Nanobody variants against a DUF4194 domain-containing protein

The starting design was a 118-residue nanobody, posed across strands, loops and helices of a DUF4194 domain-containing protein from Micrococcales. All structures and outcomes here were predicted computationally, not measured.

Target sequence: MLPPEGPAVGAPEPTGGQLWPDDAGTLLASSRRALVQLVRGPYLSAARHGALWGALLNDEPAIRSRLADLFLDLVVDADHEVAFVRNVDQPEVDAPRVVRTAPMTFLDTAMLLHLRQTLLAAGAGERVIVGQDELAEQLEVYRSASSTDAAGFAKRVNASWVKLQKYGILATTTTEGRCEVSPVLRLVFGPEQISAVRAEYARLAAPPDEPTDEAAGVGDDAHDDDHDDEERP

Starting nanobody: QVQLQESGGGLVQAGGSLRLSCAASAAISRFVSVGWYRQAPGKERAAAAAALPFNFLLAADSVKGRFTISRDNAKNTVYLQMNSLKPEDTAVYYCAAATGLSFSFDYWGQGTQVTVSS

This is the structural model for those sequences.
């Protein structure tokens, strides 16, 4: 017989047990819902998932144990009230890859930086809603520097827009083409990532010189299968 | 305080491969983020590859498909596998790590030189 799950603390959840006939699970319903949100990803936060965040804090050891059975490592930042899971980093276990990484192009990063700036300009706790068309206008500087025609650039902006929704940075609203910006974006970019994007901005703003460098290209060339970057604009 | 020590740099022919290692003095399972940055002479330090919170992976366009960042918790080591090396990959490579989600890299190594000859 297994010991009871979790301690009785503060405002406890009802005693664990079966939620349906023959249910073999031992976690409270709220803890199970927190576990599902963590597995689904990309994160669990107090701002977006208040009741689930409370369940995580109340039952973290048990939730961490269940995630470990799935080869997942739990990362919790209590100061920012955010948690996420990642694949365990133990090559000798040869663990299956359970969660996907989110590869970021330079256009994706430029979009994220703009969204972060919009988020920081808003008051704490305010919802930030953006339109895809508005965002495409803000990113137009990357089209002229990349020598991409308008239709090709619009496809790349749309691809980035869809990608950010897939990874939970943008949440759909009742209005097509408008999404809410996730507050978690404040945490994704630190000074070092901002410096990389700022360096690319400086390159785009400078007059063209001799094209002798083969370094980074600008933006997403629709697909990231090439090993070489685009010509600088 | 955590100390990071890079190794595995050196001289390599274009088209070759090299694996950089970054040994940590504490358990790397506690790192939320790890990254490899590089600085060529006269250039700004720039990310080569980084594993960021929420499973985001940042990689410079110039290294996409060629560089892979990984970790081995049992060995307390972060790796950068570099394939199909080009002369423009010549730089000092720095290992970086962070323990919090606030996204400043708290710890940096001293750097290791990678030189790719044609």
């Amino acid at each position: 017989m297994l010991p009871p799950e979790g301690p009785a603390v503060g405002a406890p959840e009802p005693t664990g047990g079966q939620l349906w006939p023959d249910d073999a699970g031992t976690l409270l319903a709220s803890s199970r819902r927190a576990l599902v949100q963590l597995v689904r990803g990309p994160y669990l936060s107090a701002a977006r998932h208040g009741a689930l965040w409370g369940a995580l804090l109340n039952d973290e050891p048990a939730i961490r144990s269940r995630l470990a059975d799935l080869f997942l490592d739990l990362v919790v930042d209590a100061d920012h009230e955010v948690a996420f899971v990642r694949n365990v980093d133990q090559p000798e276990v040869d663990a299956p890859r359970v969660v996907r990484t989110a590869p970021m192009t330079f256009l994706d990063t430029a979009m994220l930086l703009h969204l972060r700036q919009t988020l920081l300009a808003a008051g704490a706790g305010e919802r930030v809603i953006v339109g895809q068309d508005e965002l495409a206008e803000q990113l137009e500087v990357y089209r002229s520097a990349s020598s991409t025609d308008a239709a090709g650039f619009a496809k790349r902006v749309n691809a980035s827009w869809v990608k950010l929704q897939k990874y939970g940075i943008l949440a759909t609203t009742t209005t097509e083409g408008r999404c809410e910006v996730s507050p978690v974006l404040r945490l994704v970019f630190g000074p070092e990532q901002i410096s990389a994007v700022r360096a690319e901005y400086a390159r785009l703003a400078a007059p063209p010189d001799e094209p002798t460098d083969e370094a980074a290209g600008v933006g997403d060339d629709a697909h990231d299968d090439d090993h070489d970057d685009e010509e600088r604009p | 305080q955590v100390q990071l020590q890079e190794s595995g740099g050196g001289l390599v022919q274009a088209g070759g491969s090299l694996r950089l290692s970054c040994a940590a003095s504490a358990a790397i399972s506690r790192f939320v983020s790890v990254g490899w940055y590089r600085q060529a002479p006269g250039k700004e330090r720039a990310a080569a590859a980084a594993a960021l919170p929420f499973n985001f992976l940042l990689a410079a366009d110039s290294v996409k498909g060629r560089f892979t960042i990984s970790r081995d918790n049992a060995k307390n080591t972060v790796y950068l596998q570099m394939n199909s090396l080009k002369p423009e990959d010549t730089a000092v490579y720095y290992c970086a790590a962070a323990t919090g989600l606030s996204f400043s890299f708290d710890y940096w190594g001293q750097g290791t030189q990678v030189t790719v000859s044609s």

Numbering runs sequentially along each chain, without an antibody scheme. In the binder's CDR2, Phe54 sat among target Tyr43, Val82, Phe84, Val184, Leu187 and Val188, while Phe56 lay against target Ala102, Met104, Ile169 and Val188. Binder Asn55 and Leu57 hydrogen-bonded to the target's backbone, and the CDR1 backbone to target Arg86. In CDR3, Phe103 covered the target from Leu187 to Gly190.

1. The first mutant, with proline in place of both Ser29 and Leu58 and glutamate in place of Phe103, was predicted to bind far worse than the start. Those residues had met target Arg86, Gln193 and the Leu187 stretch, respectively. No reliable pose emerged, so contacts could not explain the drop, though the prolines may have distorted the loops.

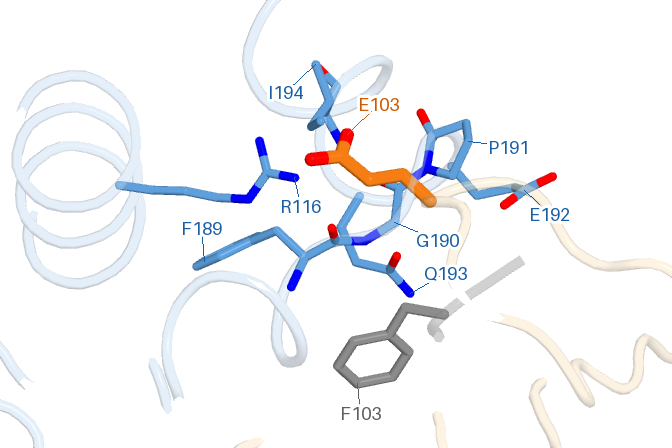
Glutamate (orange) in place of binder Phe103 (gray), overlaid on the earlier pose, with target residues including Phe189, Glu192 and Gln193 in blue. Here and below, any dashes link polar atoms that lie close in one sampled model; the text goes by what most predictions agree on, which may be fewer bonds.

2. Valine in place of Phe31 left predicted binding about the same, and the start remained the running best. Both residues hydrogen-bonded to target Arg86 through their backbone, which probably made the ring dispensable.

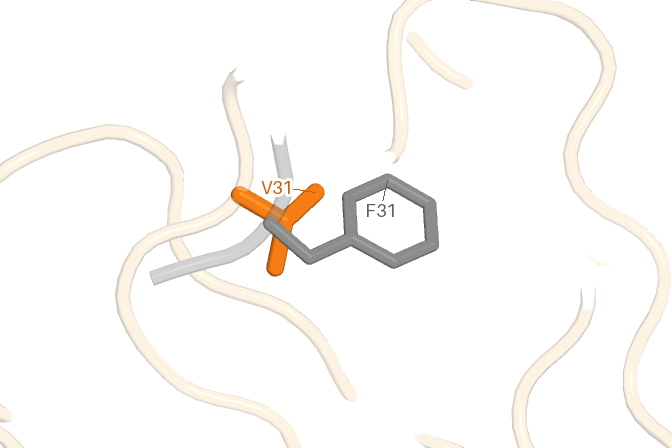
Valine in place of binder Phe31, with no target residue near enough to draw.

3. With isoleucine in place of Phe31, glutamate in place of Phe56 and leucine in place of Phe103, the mutant underperformed badly in silico. It could not be placed on the target with confidence. Putting a charge into Phe56's nonpolar site around target Met104 and Ile169 was a plausible cause, but that mutation was not tested alone.

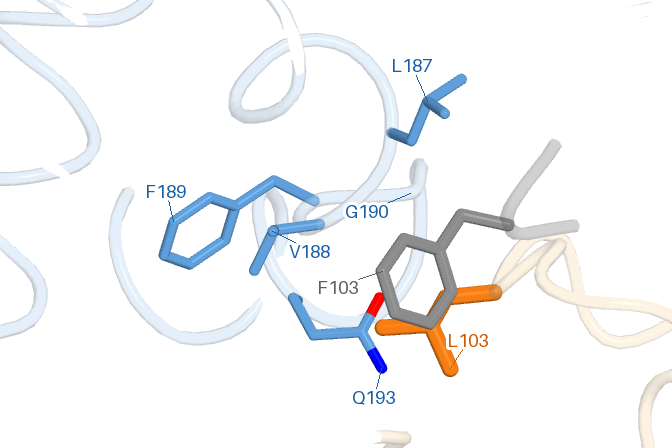
Leucine in place of binder Phe103, superimposed on the earlier pose beside target Leu187, Val188 and Phe189.

4. Valine in place of Phe56 gave a mutant predicted to bind more weakly. Of the ring's partners, valine kept only target Met104, losing Ala102, Ile169 and Val188. Binder Ala60 and Ser62 picked up target Glu200, but that evidently did not make up for a side chain too short to span the hydrophobic patch.

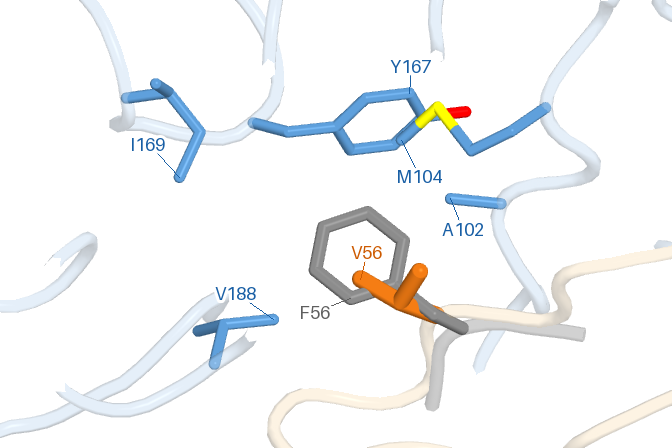
Valine in place of binder Phe56, with target Ala102, Met104, Tyr167, Ile169 and Val188.

5. A mutant carrying leucine in place of Pro53, tyrosine in place of Phe54 and isoleucine in place of Leu58 was predicted to bind much worse. Pro53 and Phe54 had both rested on target Phe84. A changed loop shape or a buried hydroxyl might have been responsible, but there was no trustworthy pose to check.

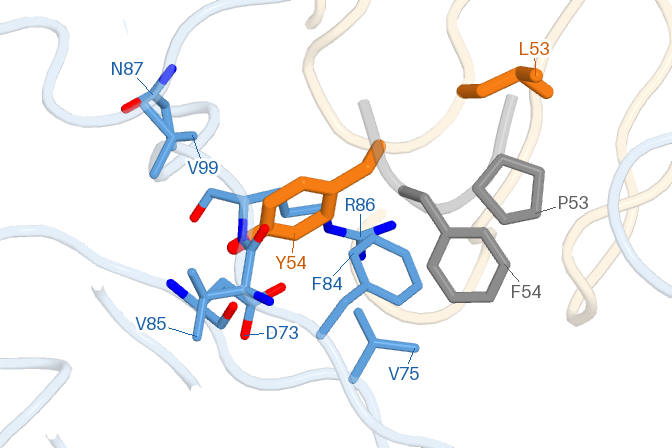
Leucine in place of binder Pro53 and tyrosine in place of Phe54, overlaid on the earlier pose near target Val75, Phe84 and Arg86.

6. Tryptophan in place of Phe54, methionine in place of Ala59 and tyrosine in place of Phe105 together underperformed in silico, leaving the start as the running best. The larger ring at 54 reached target Pro42 but lost Leu187, and binder Phe56 slipped off target Val188. Met59 found no lasting partner, while Tyr105 hydrogen-bonded through backbone to target Glu192 and leaned on Gln193. Tryptophan may have fitted the pocket less well, although its effect was not isolated.

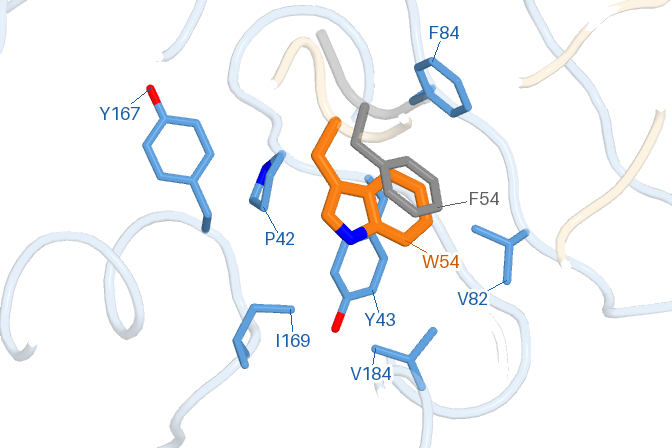
Tryptophan in place of binder Phe54, among target Pro42, Tyr43, Val82, Phe84 and Val184.

7. With tryptophan in place of Leu58, threonine in place of Ser102 and tyrosine in place of Phe103, the mutant was predicted to bind better and became the running best. Leu58 had touched target Gln193, whereas tryptophan lay against Thr109 and Val197 on the target's helices. Ser102 had only grazed target His80, but threonine hydrogen-bonded to it and also met target Leu187. Tyr103 gave up most of the phenylalanine's packing, so the gain plausibly came from the other two positions.

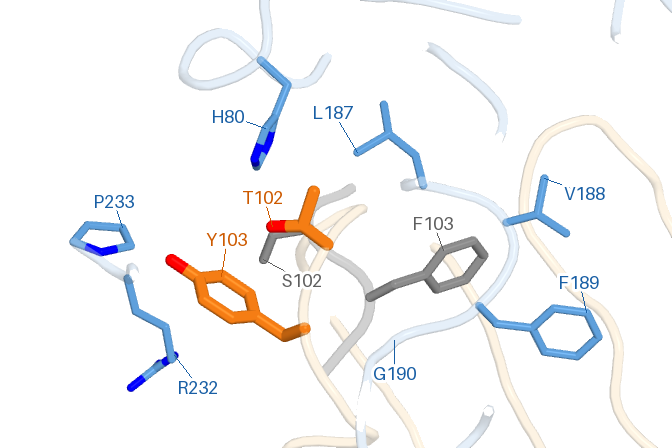
Threonine in place of binder Ser102 and tyrosine in place of Phe103, near target His80 and Leu187 through Gly190.

8. Glycine in place of Thr102 outperformed the running best in silico and was carried forward. Threonine's contacts with target His80 disappeared, as did binder Leu101's backbone hydrogen bond to target Asp77. In exchange, glycine formed a backbone-to-backbone hydrogen bond with target Leu187. Having no side chain probably let the loop approach closely enough for that pairing.

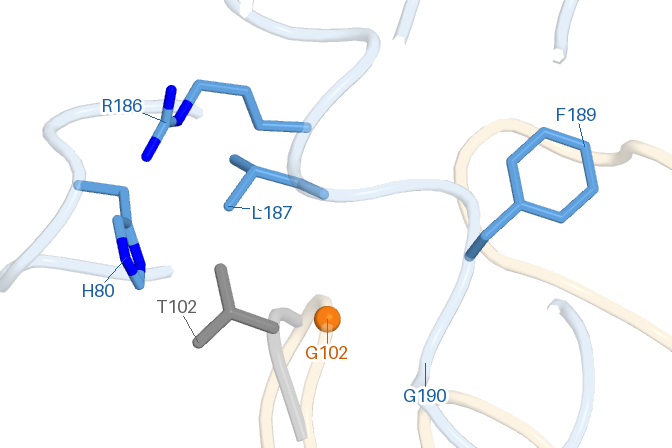
Glycine in place of binder Thr102, beside target His80, Arg186 and Leu187.

9. Serine in place of Tyr103, aspartate in place of Ser104 and tyrosine in place of Phe105 produced a mutant predicted to bind more tightly, and all three were kept. Position 103 stayed on the fringe. Where Ser104 had only brushed target Pro191 and Glu192, aspartate settled against both and hydrogen-bonded to the Glu192 backbone, despite their like charges. Position 105 moved from target Glu192 to Gln193, packing against it and forming a hydrogen bond. These polar side chains may have suited the exposed start of that target helix.

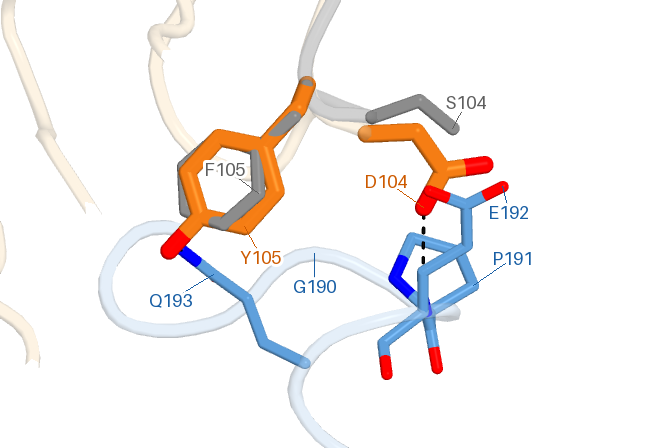
Aspartate in place of binder Ser104 and tyrosine in place of Phe105, with target Gly190 through Gln193.

10. A mutant with glutamate in place of Ser29, isoleucine in place of Phe54 and phenylalanine in place of Leu101 was predicted to bind far more weakly than the running best. Ser29 had bonded to target Arg86, and Leu101 had touched target Asp77 and Leu187. The new pose was too uncertain to read, but branched isoleucine may have been a poor substitute for the flat ring in Phe54's pocket.

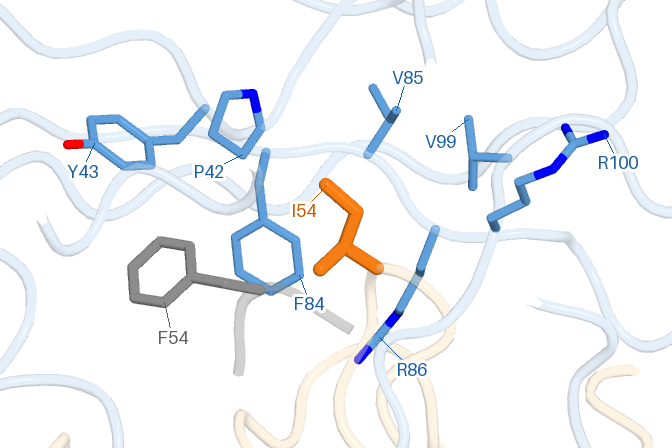
Isoleucine in place of binder Phe54, superimposed on the earlier pose near target Pro42, Tyr43 and Phe84.

11. Histidine in place of Gly102 underperformed in silico, so glycine stayed. Histidine rested on target Leu187 and hydrogen-bonded to the backbone of target Arg186, but the backbone pairing with Leu187 was gone. Binder Tyr37 also lost target Ala196. As with threonine, a side chain here seemed to cost more than its contacts returned.

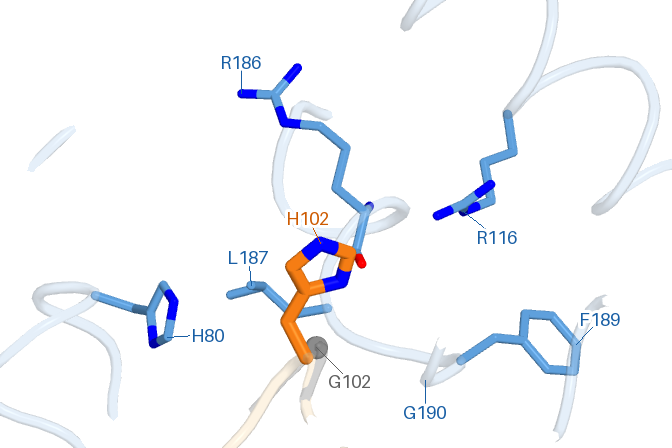
Histidine in place of binder Gly102, with target His80, Arg186, Leu187 and Phe189.

12. With asparagine in place of Ile28 and methionine in place of both Trp58 and Asp104, the mutant was predicted to bind worse and was dropped. Position 28 hardly engaged the target either way. Met58 kept target Val197 but lost Thr109 and the hydrogen bond that Trp58 made to target Tyr201 in the running best. Binder Met104 still touched target Pro191 and Glu192, without aspartate's hydrogen bond. Losing those polar links could account for the decline.

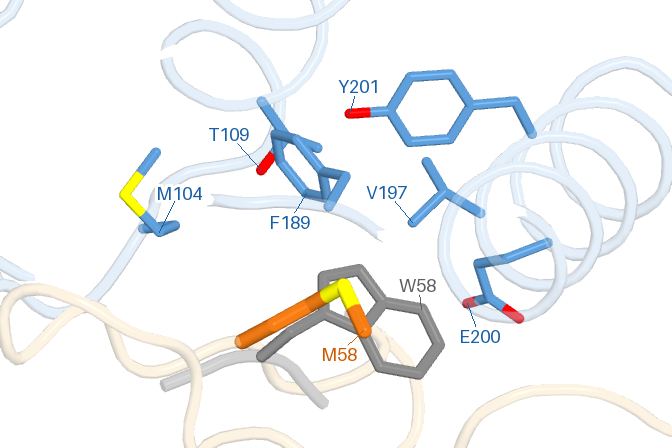
Methionine in place of binder Trp58, near target Thr109, Val197 and Tyr201.

13. The combination of isoleucine in place of Trp58, phenylalanine in place of Leu101 and histidine in place of Ser103 underperformed the running best in silico. Ile58 met target Met104 and Phe189 instead of Thr109, Val197 and Tyr201. Phe101 added target Val75, Val82 and Phe84, but binder Pro53 lost its hold on Phe84, and His103 remained peripheral. The broader packing at 101 may have been outweighed by the loss of tryptophan, or may itself have displaced Pro53.

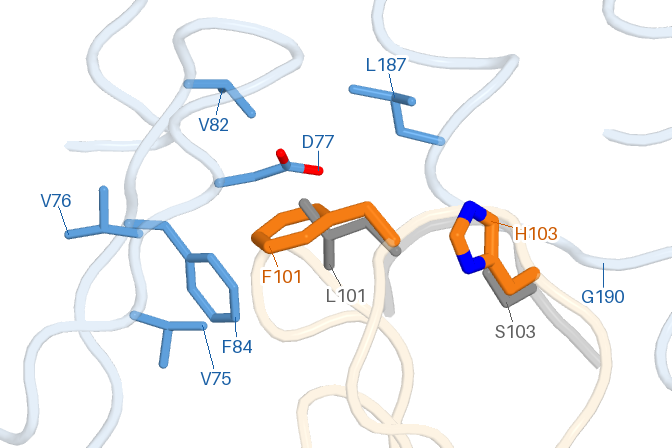
Phenylalanine in place of binder Leu101 and histidine in place of Ser103, with target Val75, Asp77, Val82, Phe84 and Gly190.

14. Glutamate in place of Asn55, alanine in place of Phe56 and glutamine in place of Asp104 gave a mutant predicted to bind far worse. It had no dependable pose. Asn55 had hydrogen-bonded to the backbone of target Val85 and Ala102, and Asp104 to that of target Glu192. Given the earlier result with valine, removing the Phe56 ring probably contributed.

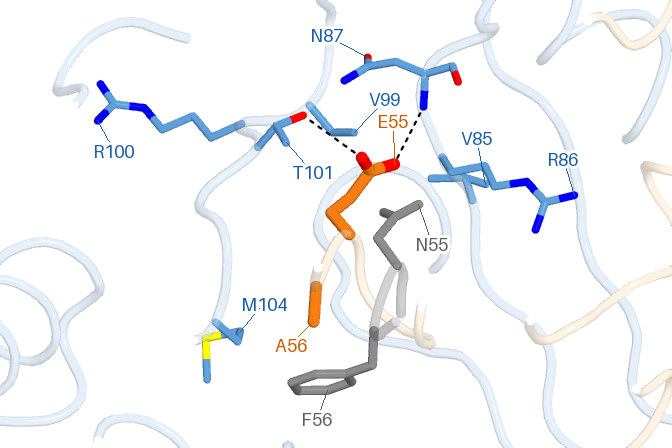
Glutamate in place of binder Asn55 and alanine in place of Phe56, overlaid on the earlier pose near target Val85, Arg86 and Met104.

The best design overall was mutant 9, which had a confidently modelled interface and was predicted to bind far better than the start. It differed from the start by Trp58, Gly102, Ser103, Asp104 and Tyr105.

Final nanobody: QVQLQESGGGLVQAGGSLRLSCAASAAISRFVSVGWYRQAPGKERAAAAAALPFNFLWAADSVKGRFTISRDNAKNTVYLQMNSLKPEDTAVYYCAAATGLGSDYDYWGQGTQVTVSS

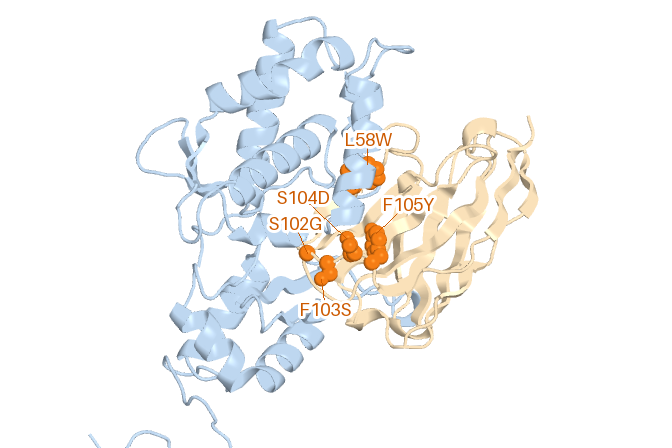
The whole final complex, with the target pale blue, the binder pale orange and the side chains that differ from the start as orange spheres.

For this target, the predictions favored an aromatic CDR2: Phe54 in the hydrophobic pocket by target Phe84, Phe56 across target Met104 and Ile169, and Trp58 against target Val197 with a hydrogen bond to Tyr201. Binder Asn55 and Leu57 tied that loop to the target's backbone. In CDR3 they favored glycine at 102, for backbone pairing with target Leu187, and hydrogen-bonding side chains at 104 and 105 facing target Glu192 and Gln193. Binder positions 31 and 103 did not need rings. The changes to avoid were shrinking Phe56 and putting threonine or histidine at 102, both supported by single mutations. Replacing Phe54 or Trp58, or adding proline or glutamate to CDR2, was also disfavored, though only ever tested alongside other mutations.